# A nanobody against phosphoesterase HXTX

The surface this nanobody covered on phosphoesterase HXTX was built mostly from strands and loops, with a few helical residues, and it mixed aromatic, polar and charged side chains. Every structure and every binding outcome here came from computation, not from experiment.

The target sequence: MGTVTIGVSIAVPEPHGTLLQQRRAAFGDAAAHGIPTHVTLLPPTEVEAADLPAIEAHLIEVAESGRPFPMRLSGTGTFRPLSPVVYVRVAEGADACTWLQKQIRDGSGPVARELLFPYHPHVTVAHGIEEEAMDRAFESLADYEAEWPCMSFALYEQGEDAVWRKLRDFAFGAPVVPQPRKGRGERREKPQTTVS

The starting nanobody: QVQLQESGGGLVQAGGSLRLSCTTSGFIGSFSFMSWFRQAPGEEREFVGRISLIDGSTRYADSVKGRFTISRDNAKNTFYLQMNSLKTEDTAVYYCAANADLDWAQYWGQGTQVTVSS

Co-folded model of the target and the binder:
């Protein structure tokens, strides 16, 4: 078994996902066609294919510990000059994203890894293109707004064609609330009567 | 604009050595790792090795371990694949690839042919 490149992210839902992906491509970032619009929780990571079951089990546990949260995107930022990225800002939901990525990268878990930069949730809309095009991306999306309830994250694999394809969704759970030992009998839905 | 280009391929006799280069244009500091792959005719693309730009660690496919070494020139945007004790089975087009850390973009070179004659 060989290696595969994986990533974990929160998908930006429609219509915003497709709209931002198309805008990214239109600025000259042709890689956008193979990258679903997302907020990263685990950046591209090479793993052994044989480890995928353990990784998925870990992601199930992280998702079950998580809860739905409001996500809001608003306006633009850039990591230049440190990194050639223009992005749409996560205005609400950043603390939840930060918590999730810490759990996913847990030092004793199957995908423990260091980050090149401190974690900062964002939606990339231009990467490594001409500076004038980076400026256009920054300016033209400066008033962009989107919001949705975030209910899940997903595991992706990058194919040999550089296209990222979803392997699996991981829905947030509600905690199993300990039942009061006496939820006594107030659930009398409907009596069943059977007479032969 | 980020681009990668391989060079240094060619014809070499079995037992010989060859060094491939991968030159990047653009911000190398935005990549988290660089990889080498190869593809022989009619075969699937095969992982050769990787270097982390975070900690410098390397990893190699079993078929090349001990014979191939990946290194980088910190003063230049260049990565190397040193190939020693070459075998005819190493004949392939060799590709470098880079993965960003703040985005999921992957950049590939166009490939360079390595031919090992018996």
């Amino acid at each position: 078994m060989g290696t595969v490149t994986i990533g974990v992210s929160i998908a930006v839902p429609e219509p915003h996902g497709t709209l931002l992906q198309q805008r990214r491509a239109a600025f000259g970032d042709a890689a956008a066609h193979g990258i679903p619009t997302h907020v990263t929780l685990l950046p591209p990571t090479e793993v052994e294919a044989a480890d995928l079951p353990a990784i998925e089990a870990h992601l199930i546990e992280v998702a079950e510990s998580g809860r739905p949260f409001p996500m809001r995107l608003s306006g633009t930022g850039t990591f230049r000059p440190l990194s050639p990225v223009v992005y749409v800002r996560v205005a609400e939901g950043a603390d939840a994203c930060t918590w999730l990525q810490k759990q996913i990268r847990d030092g004793s878990g199957p995908v423990a890894r260091e980050l090149l930069f401190p974690y900062h949730p964002h939606v990339t809309v231009a990467h490594g293109i001409e500076e004038e095009a980076m400026d256009r991306a920054f300016e033209s999306l400066a008033d962009y707004e989107a919001e949705w309830p975030c209910m899940s994250f997903a595991l992706y694999e990058q194919g040999e064609d550089a296209v990222w394809r979803k392997l699996r969704d991981f829905a947030f759970g509600a905690p199993v609330v300990p039942q009061p030992r006496k939820g006594r009998g107030e659930r009398r839905e409907k009596p069943q009567t059977t007479v032969s | 604009q980020v681009q990668l280009q391989e060079s240094g391929g060619g014809l070499v006799q079995a037992g010989g050595s060859l060094r491939l280069s991968c030159t990047t244009s653009g911000f190398i500091g935005s990549f988290s790792f660089m990889s080498w792959f190869r593809q022989a005719p009619g075969e699937e693309r095969e992982f050769v090795g990787r270097i982390s730009l975070i900690d410098g660690s390397t990893r190699y496919a079993d078929s090349v371990k001990g014979r191939f070494t990946i290194s980088r020139d910190n003063a230049k945007n260049t990565f190397y694949l040193q190939m020693n004790s070459l075998k005819t089975e190493d004949t392939a087009v060799y590709y470098c690839a880079a993965n960003a850390d703040l985005d999921w973009a992957q950049y590939w070179g166009q490939g360079t042919q390595v031919t090992v004659s018996s």

Residues are numbered sequentially along each chain, not by an antibody scheme. Each variant was made from the best nanobody so far, which we will call the template.

1. We begin in CDR3 with A105→F. The alanine only grazed target R24, A31, I35 and H127. So, this variant versus the template: it was predicted to bind far more weakly. The phenylalanine rested against target A31, I35 and H127, but binder W104 lost its hydrogen bond to target H38. The added bulk may have disturbed its neighbour.

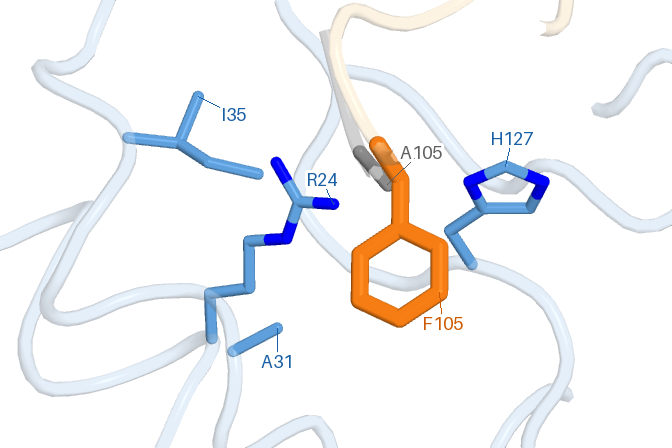
A105→F, with the old side chain in gray, the new one in orange, and target R24, A31, I35 and H127 in blue. Dashes in these pictures mark polar contacts in a single prediction; the text follows the consensus of the predictions, so the two can differ.

2. Consider S32→L in CDR1 with D103→Q in CDR3. The serine lightly touched target P44 and R113, while the aspartate formed a salt bridge with target R24 and contacted T124 and H127. Relative to the template, predicted affinity was greatly lowered. No reliable binding pose emerged, so there were no new contacts to interpret, and neither substitution could be blamed alone.

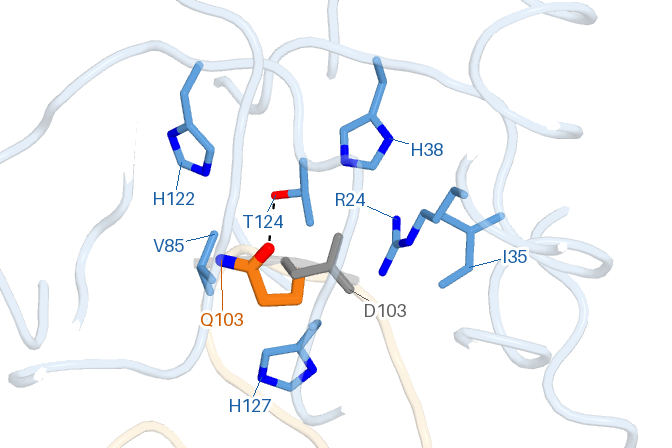
D103→Q, with target residues including R24, T124 and H127.

3. In CDR3, L102→I replaced a leucine that lay against target F79, F117 and H122. No effect on affinity was expected, and the template stayed. Isoleucine contacted target F79, V85 and H122 and kept the backbone hydrogen bond to H122, suggesting that this hydrophobic patch accepted different shapes.

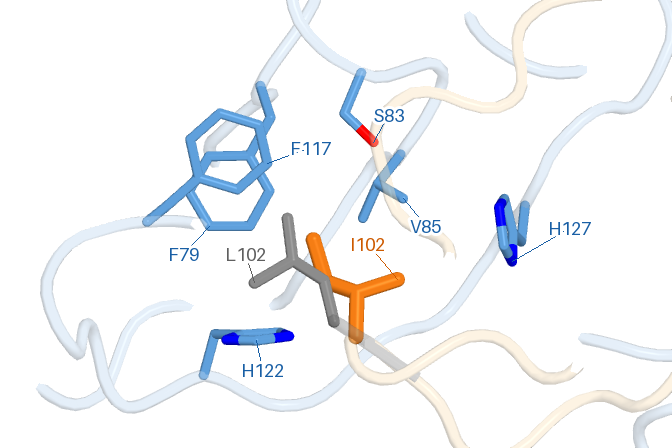
L102→I beside target F79, V85, F117 and H122.

4. In CDR1, F33→L removed a ring that rested on target P44. Modelled in complex with the target, the variant was seemingly a stronger binder, and it became the template. Leucine only brushed target T5 and E46, while binder Q1 and V2 gained contacts along target G128 to E130. Perhaps the smaller side chain let the nanobody settle differently.

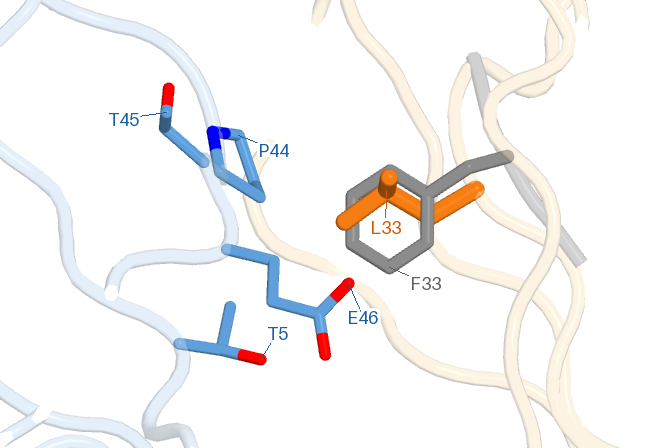
F33→L near target T5, P44, T45 and E46.

5. Next came F27→V in CDR1 with N99→T in CDR3. The phenylalanine lay along target L82, S83 and P84, and the asparagine hydrogen-bonded to target Q158. Against the template, this variant was predicted to bind more tightly, and both substitutions were carried forward. Valine kept the same partners, threonine met target P44, and binder S32 gained a hydrogen bond to target R113. Either substitution, or both, could have been responsible.

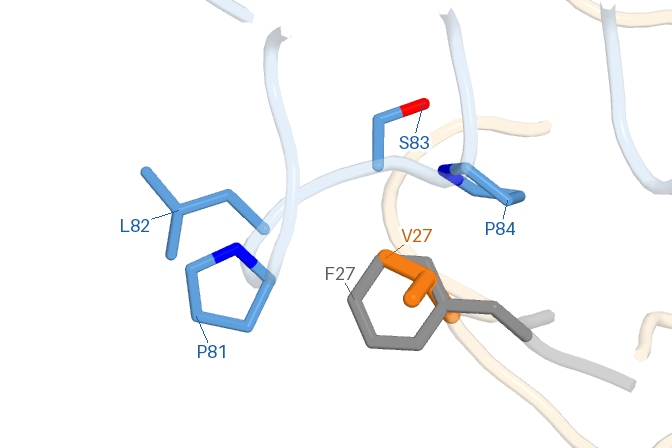
F27→V alongside target P81, L82, S83 and P84.

6. Consider D101→S in CDR3, where the aspartate contacted target P43 and L116 and formed a salt bridge with R113. Computed affinity fell well below that of the template. Serine made only glancing contacts, and binder S32 and I54 also lost hold of target R113. The negative charge probably helped position that arginine for its other partners.

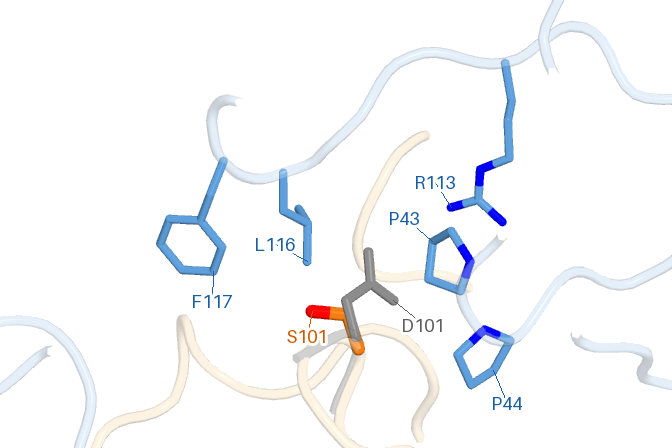
D101→S among target P43, P44, R113, L116 and F117.

7. F31→I in CDR1 was paired with D101→N. The phenylalanine skimmed target L116, and the aspartate paired with target R113. The predicted effect on affinity was strongly detrimental. Isoleucine still skimmed L116, while asparagine, similar in size to aspartate but neutral, lost the salt bridge. That pointed again to charge, although F31→I may have contributed.

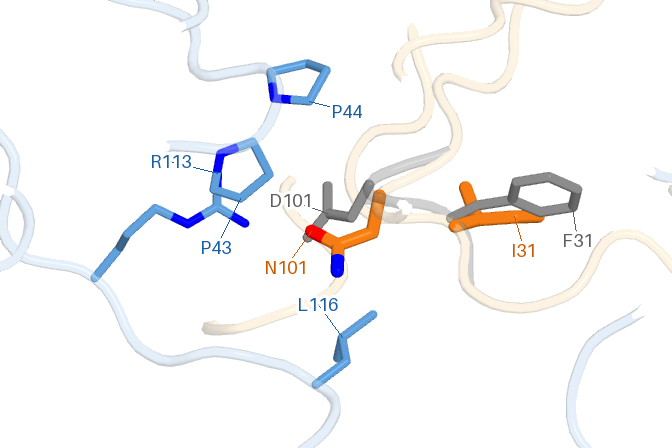
D101→N and F31→I, with target P43, P44, R113 and L116.

8. At the end of CDR3, Y107→T replaced a tyrosine that leaned on target H127 and hydrogen-bonded to it. In the modelled complex, this variant appeared to be a weaker binder. Threonine had no lasting target contact, and binder V27 and I54 lost their contacts with target P84 and L116, respectively. The cost could have been local or could have arisen at those other sites.

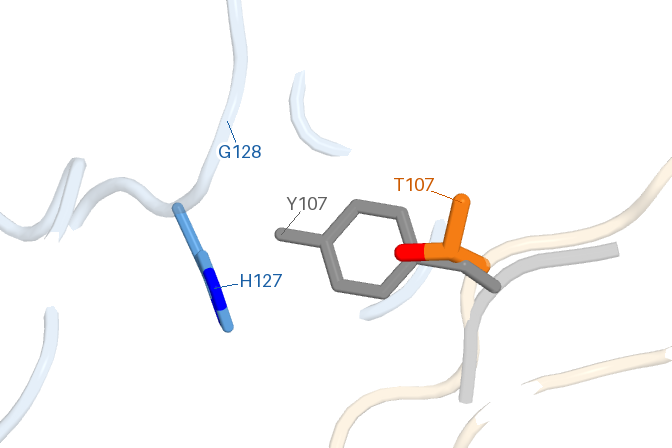
Y107→T near target H127 and G128.

9. L102→F revisited the leucine, which now sat among target F79, V85, F117 and H122. So, this variant versus the template: they were predicted to bind about equally, and leucine stayed. Phenylalanine kept those partners and the backbone hydrogen bond, and also reached target S83. The patch apparently had room for a ring without rewarding it.

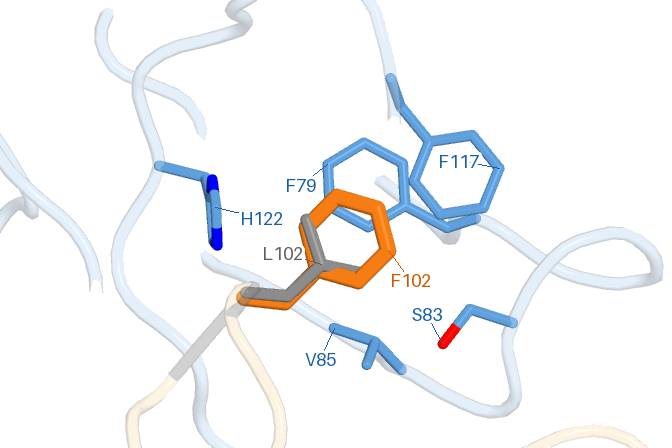
L102→F among target F79, S83, V85, F117 and H122.

10. Consider S30→K in CDR1, where the serine touched target F117. Predicted affinity was neither clearly raised nor lowered, and the template was unchanged. Lysine lay against target L116 and F117 but formed no salt bridge, which may be why its charge added little.

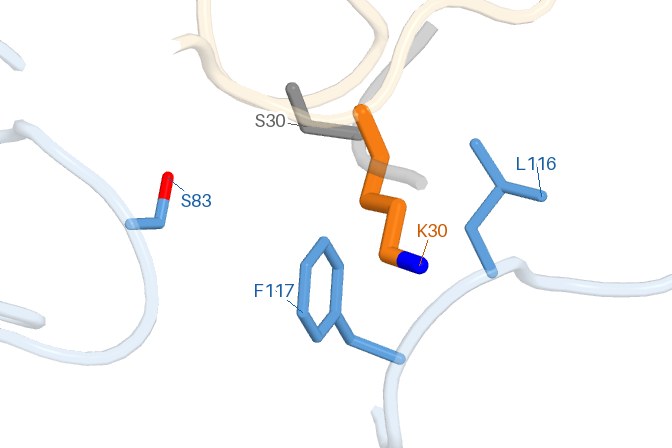
S30→K beside target S83, L116 and F117.

11. D103→H changed the aspartate that paired with target R24 and hydrogen-bonded to H127, close to the like-charged target D29. The computed effect on affinity was severely detrimental. The nanobody could not be placed with confidence. As with the variant carrying glutamine here, losing a compact negative partner for R24 was a plausible cause.

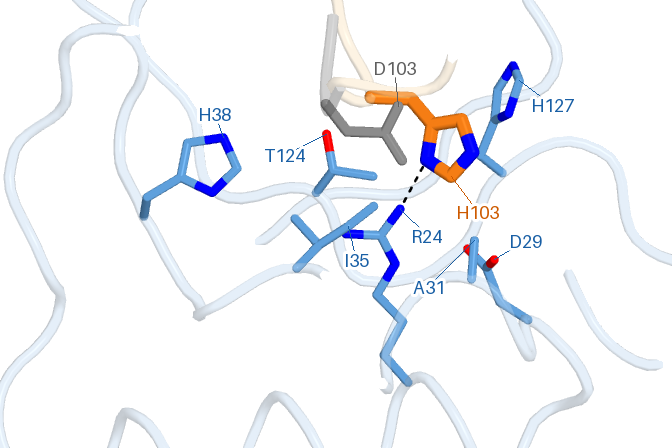
D103→H, with target residues including R24, D29, T124 and H127.

12. In CDR3, W104→Y replaced a tryptophan nestled among target G7, V8, S9, H38, T40, P44, Y156 and W164. Modelled with the target, the variant seemed a much weaker binder. Tyrosine hydrogen-bonded to target S9 and the backbones of V8 and L42, but gave up the bond to T40 and the contact with Y156. New polar bonds apparently could not replace the fit of the larger ring.

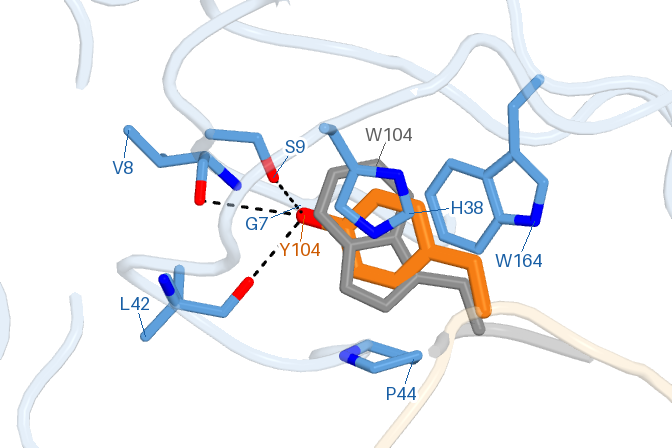
W104→Y among target G7, V8, S9, H38, L42, P44 and W164.

13. S32→V removed the serine that hydrogen-bonded to target R113. Set against the template, this variant was predicted to bind more weakly. Valine contacted target L116, while binder D101 lost both its own L116 contact and its salt bridge with R113. This suggested that the serine and aspartate held the arginine together.

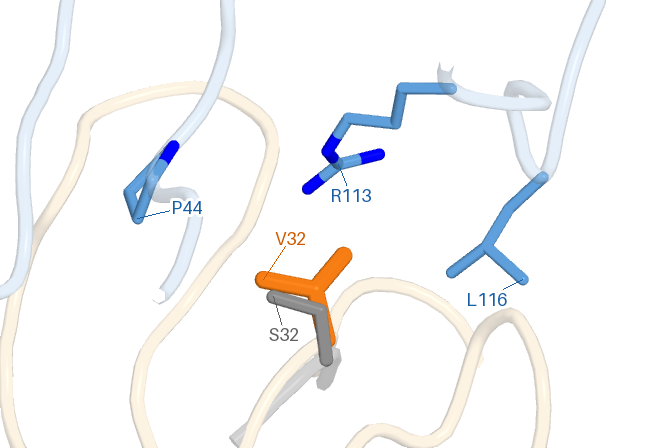
S32→V near target P44, R113 and L116.

14. Now consider Y107→S, again removing the tyrosine bonded to target H127. Expected affinity was essentially unchanged, and the template kept tyrosine. Serine made no persistent target contact, though binder Q1 gained one with target G128. Since threonine had also lost H127, that loss alone did not explain the different outcomes.

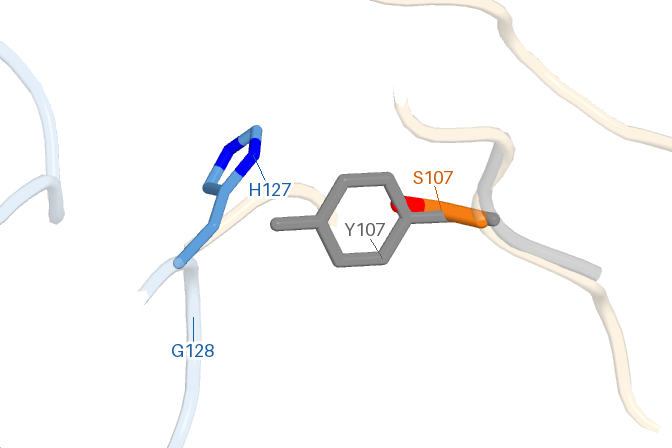
Y107→S beside target H127 and G128.

15. G29→F in CDR1 came with A100→L in CDR3. The glycine had faint contact with target L116 and F117, and the alanine with target P44 and H127. The predicted effect on affinity was highly detrimental. Phenylalanine gained nothing and leucine pressed on H127, while binder S32 and I54 parted from target R113. Either larger residue might have displaced the loops.

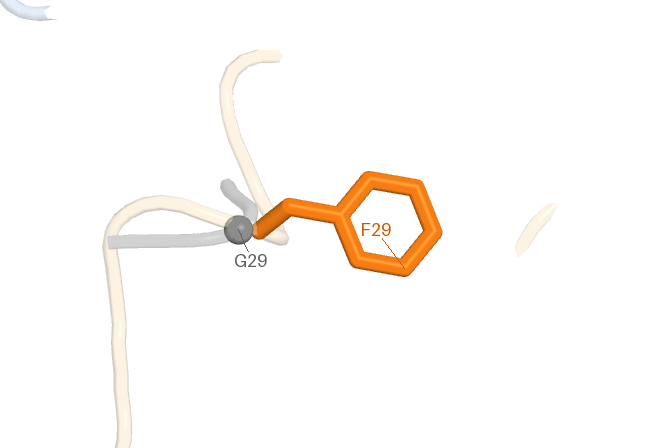
G29→F, with no target residue close enough to be drawn.

16. R50→Y in CDR2 and D101→Q replaced the salt-bridge partners of target E46 and R113, respectively. As modelled, the variant looked a far weaker binder. The pose shifted, tyrosine found no stable partner, and glutamine hydrogen-bonded to the backbone of target L116 and F117. Lost charge pairing was the likely reason, though the arginine's share was not isolated.

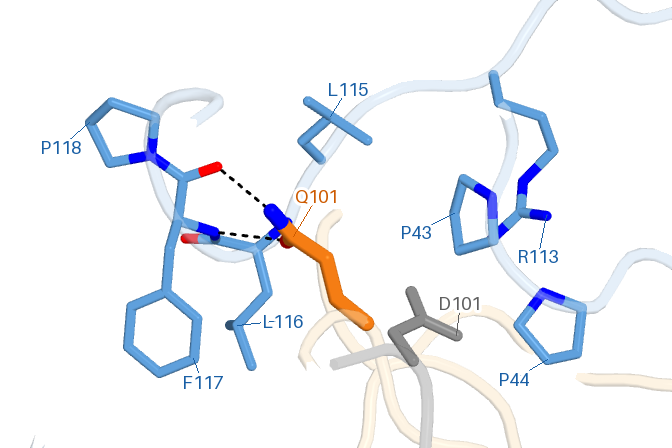
D101→Q, with target residues including R113, L115, L116 and F117.

17. In CDR2, I54→Y replaced an isoleucine resting against target R113 and L116. So, this variant versus the template: it was predicted to bind more tightly, and it became the new template. Tyrosine contacted target T45 and R113 and hydrogen-bonded to the backbone of E46, while binder S32 gained a bond to the backbone of target P44. A ring with a polar tip probably suited this partly polar surface.

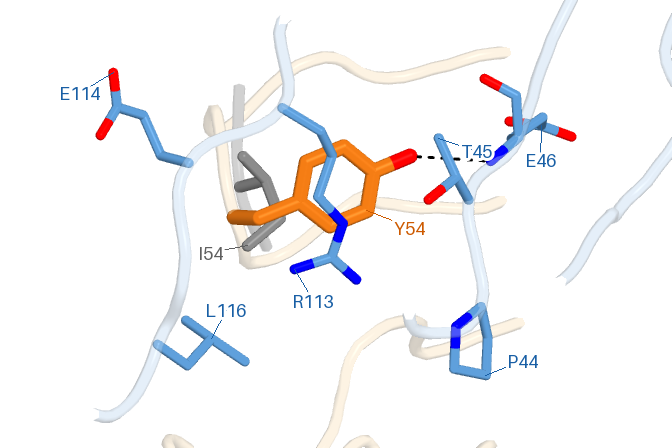
I54→Y, with target residues including P44, T45, E46 and R113.

The best design carried F27→V, F33→L, I54→Y and N99→T. It was predicted to bind far better than the starting nanobody, and its interface was modelled with confidence.

Its sequence: QVQLQESGGGLVQAGGSLRLSCTTSGVIGSFSLMSWFRQAPGEEREFVGRISLYDGSTRYADSVKGRFTISRDNAKNTFYLQMNSLKTEDTAVYYCAATADLDWAQYWGQGTQVTVSS

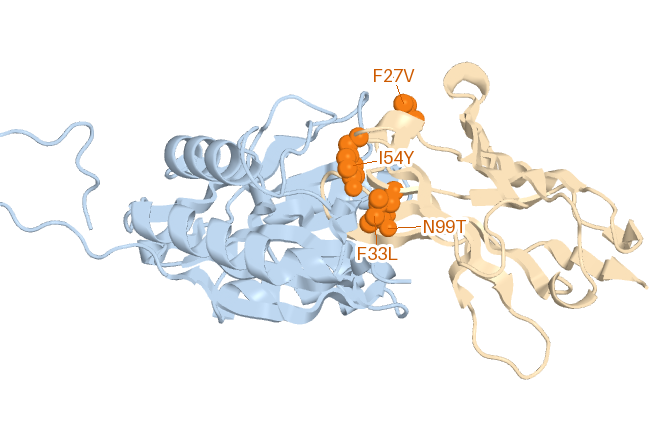
The final complex, with the target in pale blue, the nanobody in pale orange, and side chains that differ from the start as orange spheres.

So what did this target want? The predictions favored an interface carried by CDR3, with aspartates at binder positions 101 and 103 facing target R113 and R24, and tryptophan at 104 against the target's strands. Position 102 accepted leucine, isoleucine or phenylalanine, all hydrophobic. Around that core, they favored serine at 32 to bond with target R113, tyrosine at 54, leucine over phenylalanine at 33, and valine at 27 together with threonine at 99.

They argued against neutralizing either aspartate, trading the tryptophan for tyrosine, making binder position 32 hydrophobic, placing threonine at 107, or adding bulk at 105 or at 29 and 100 together. Every predicted gain came with the CDR3 salt bridges and the tryptophan left in place.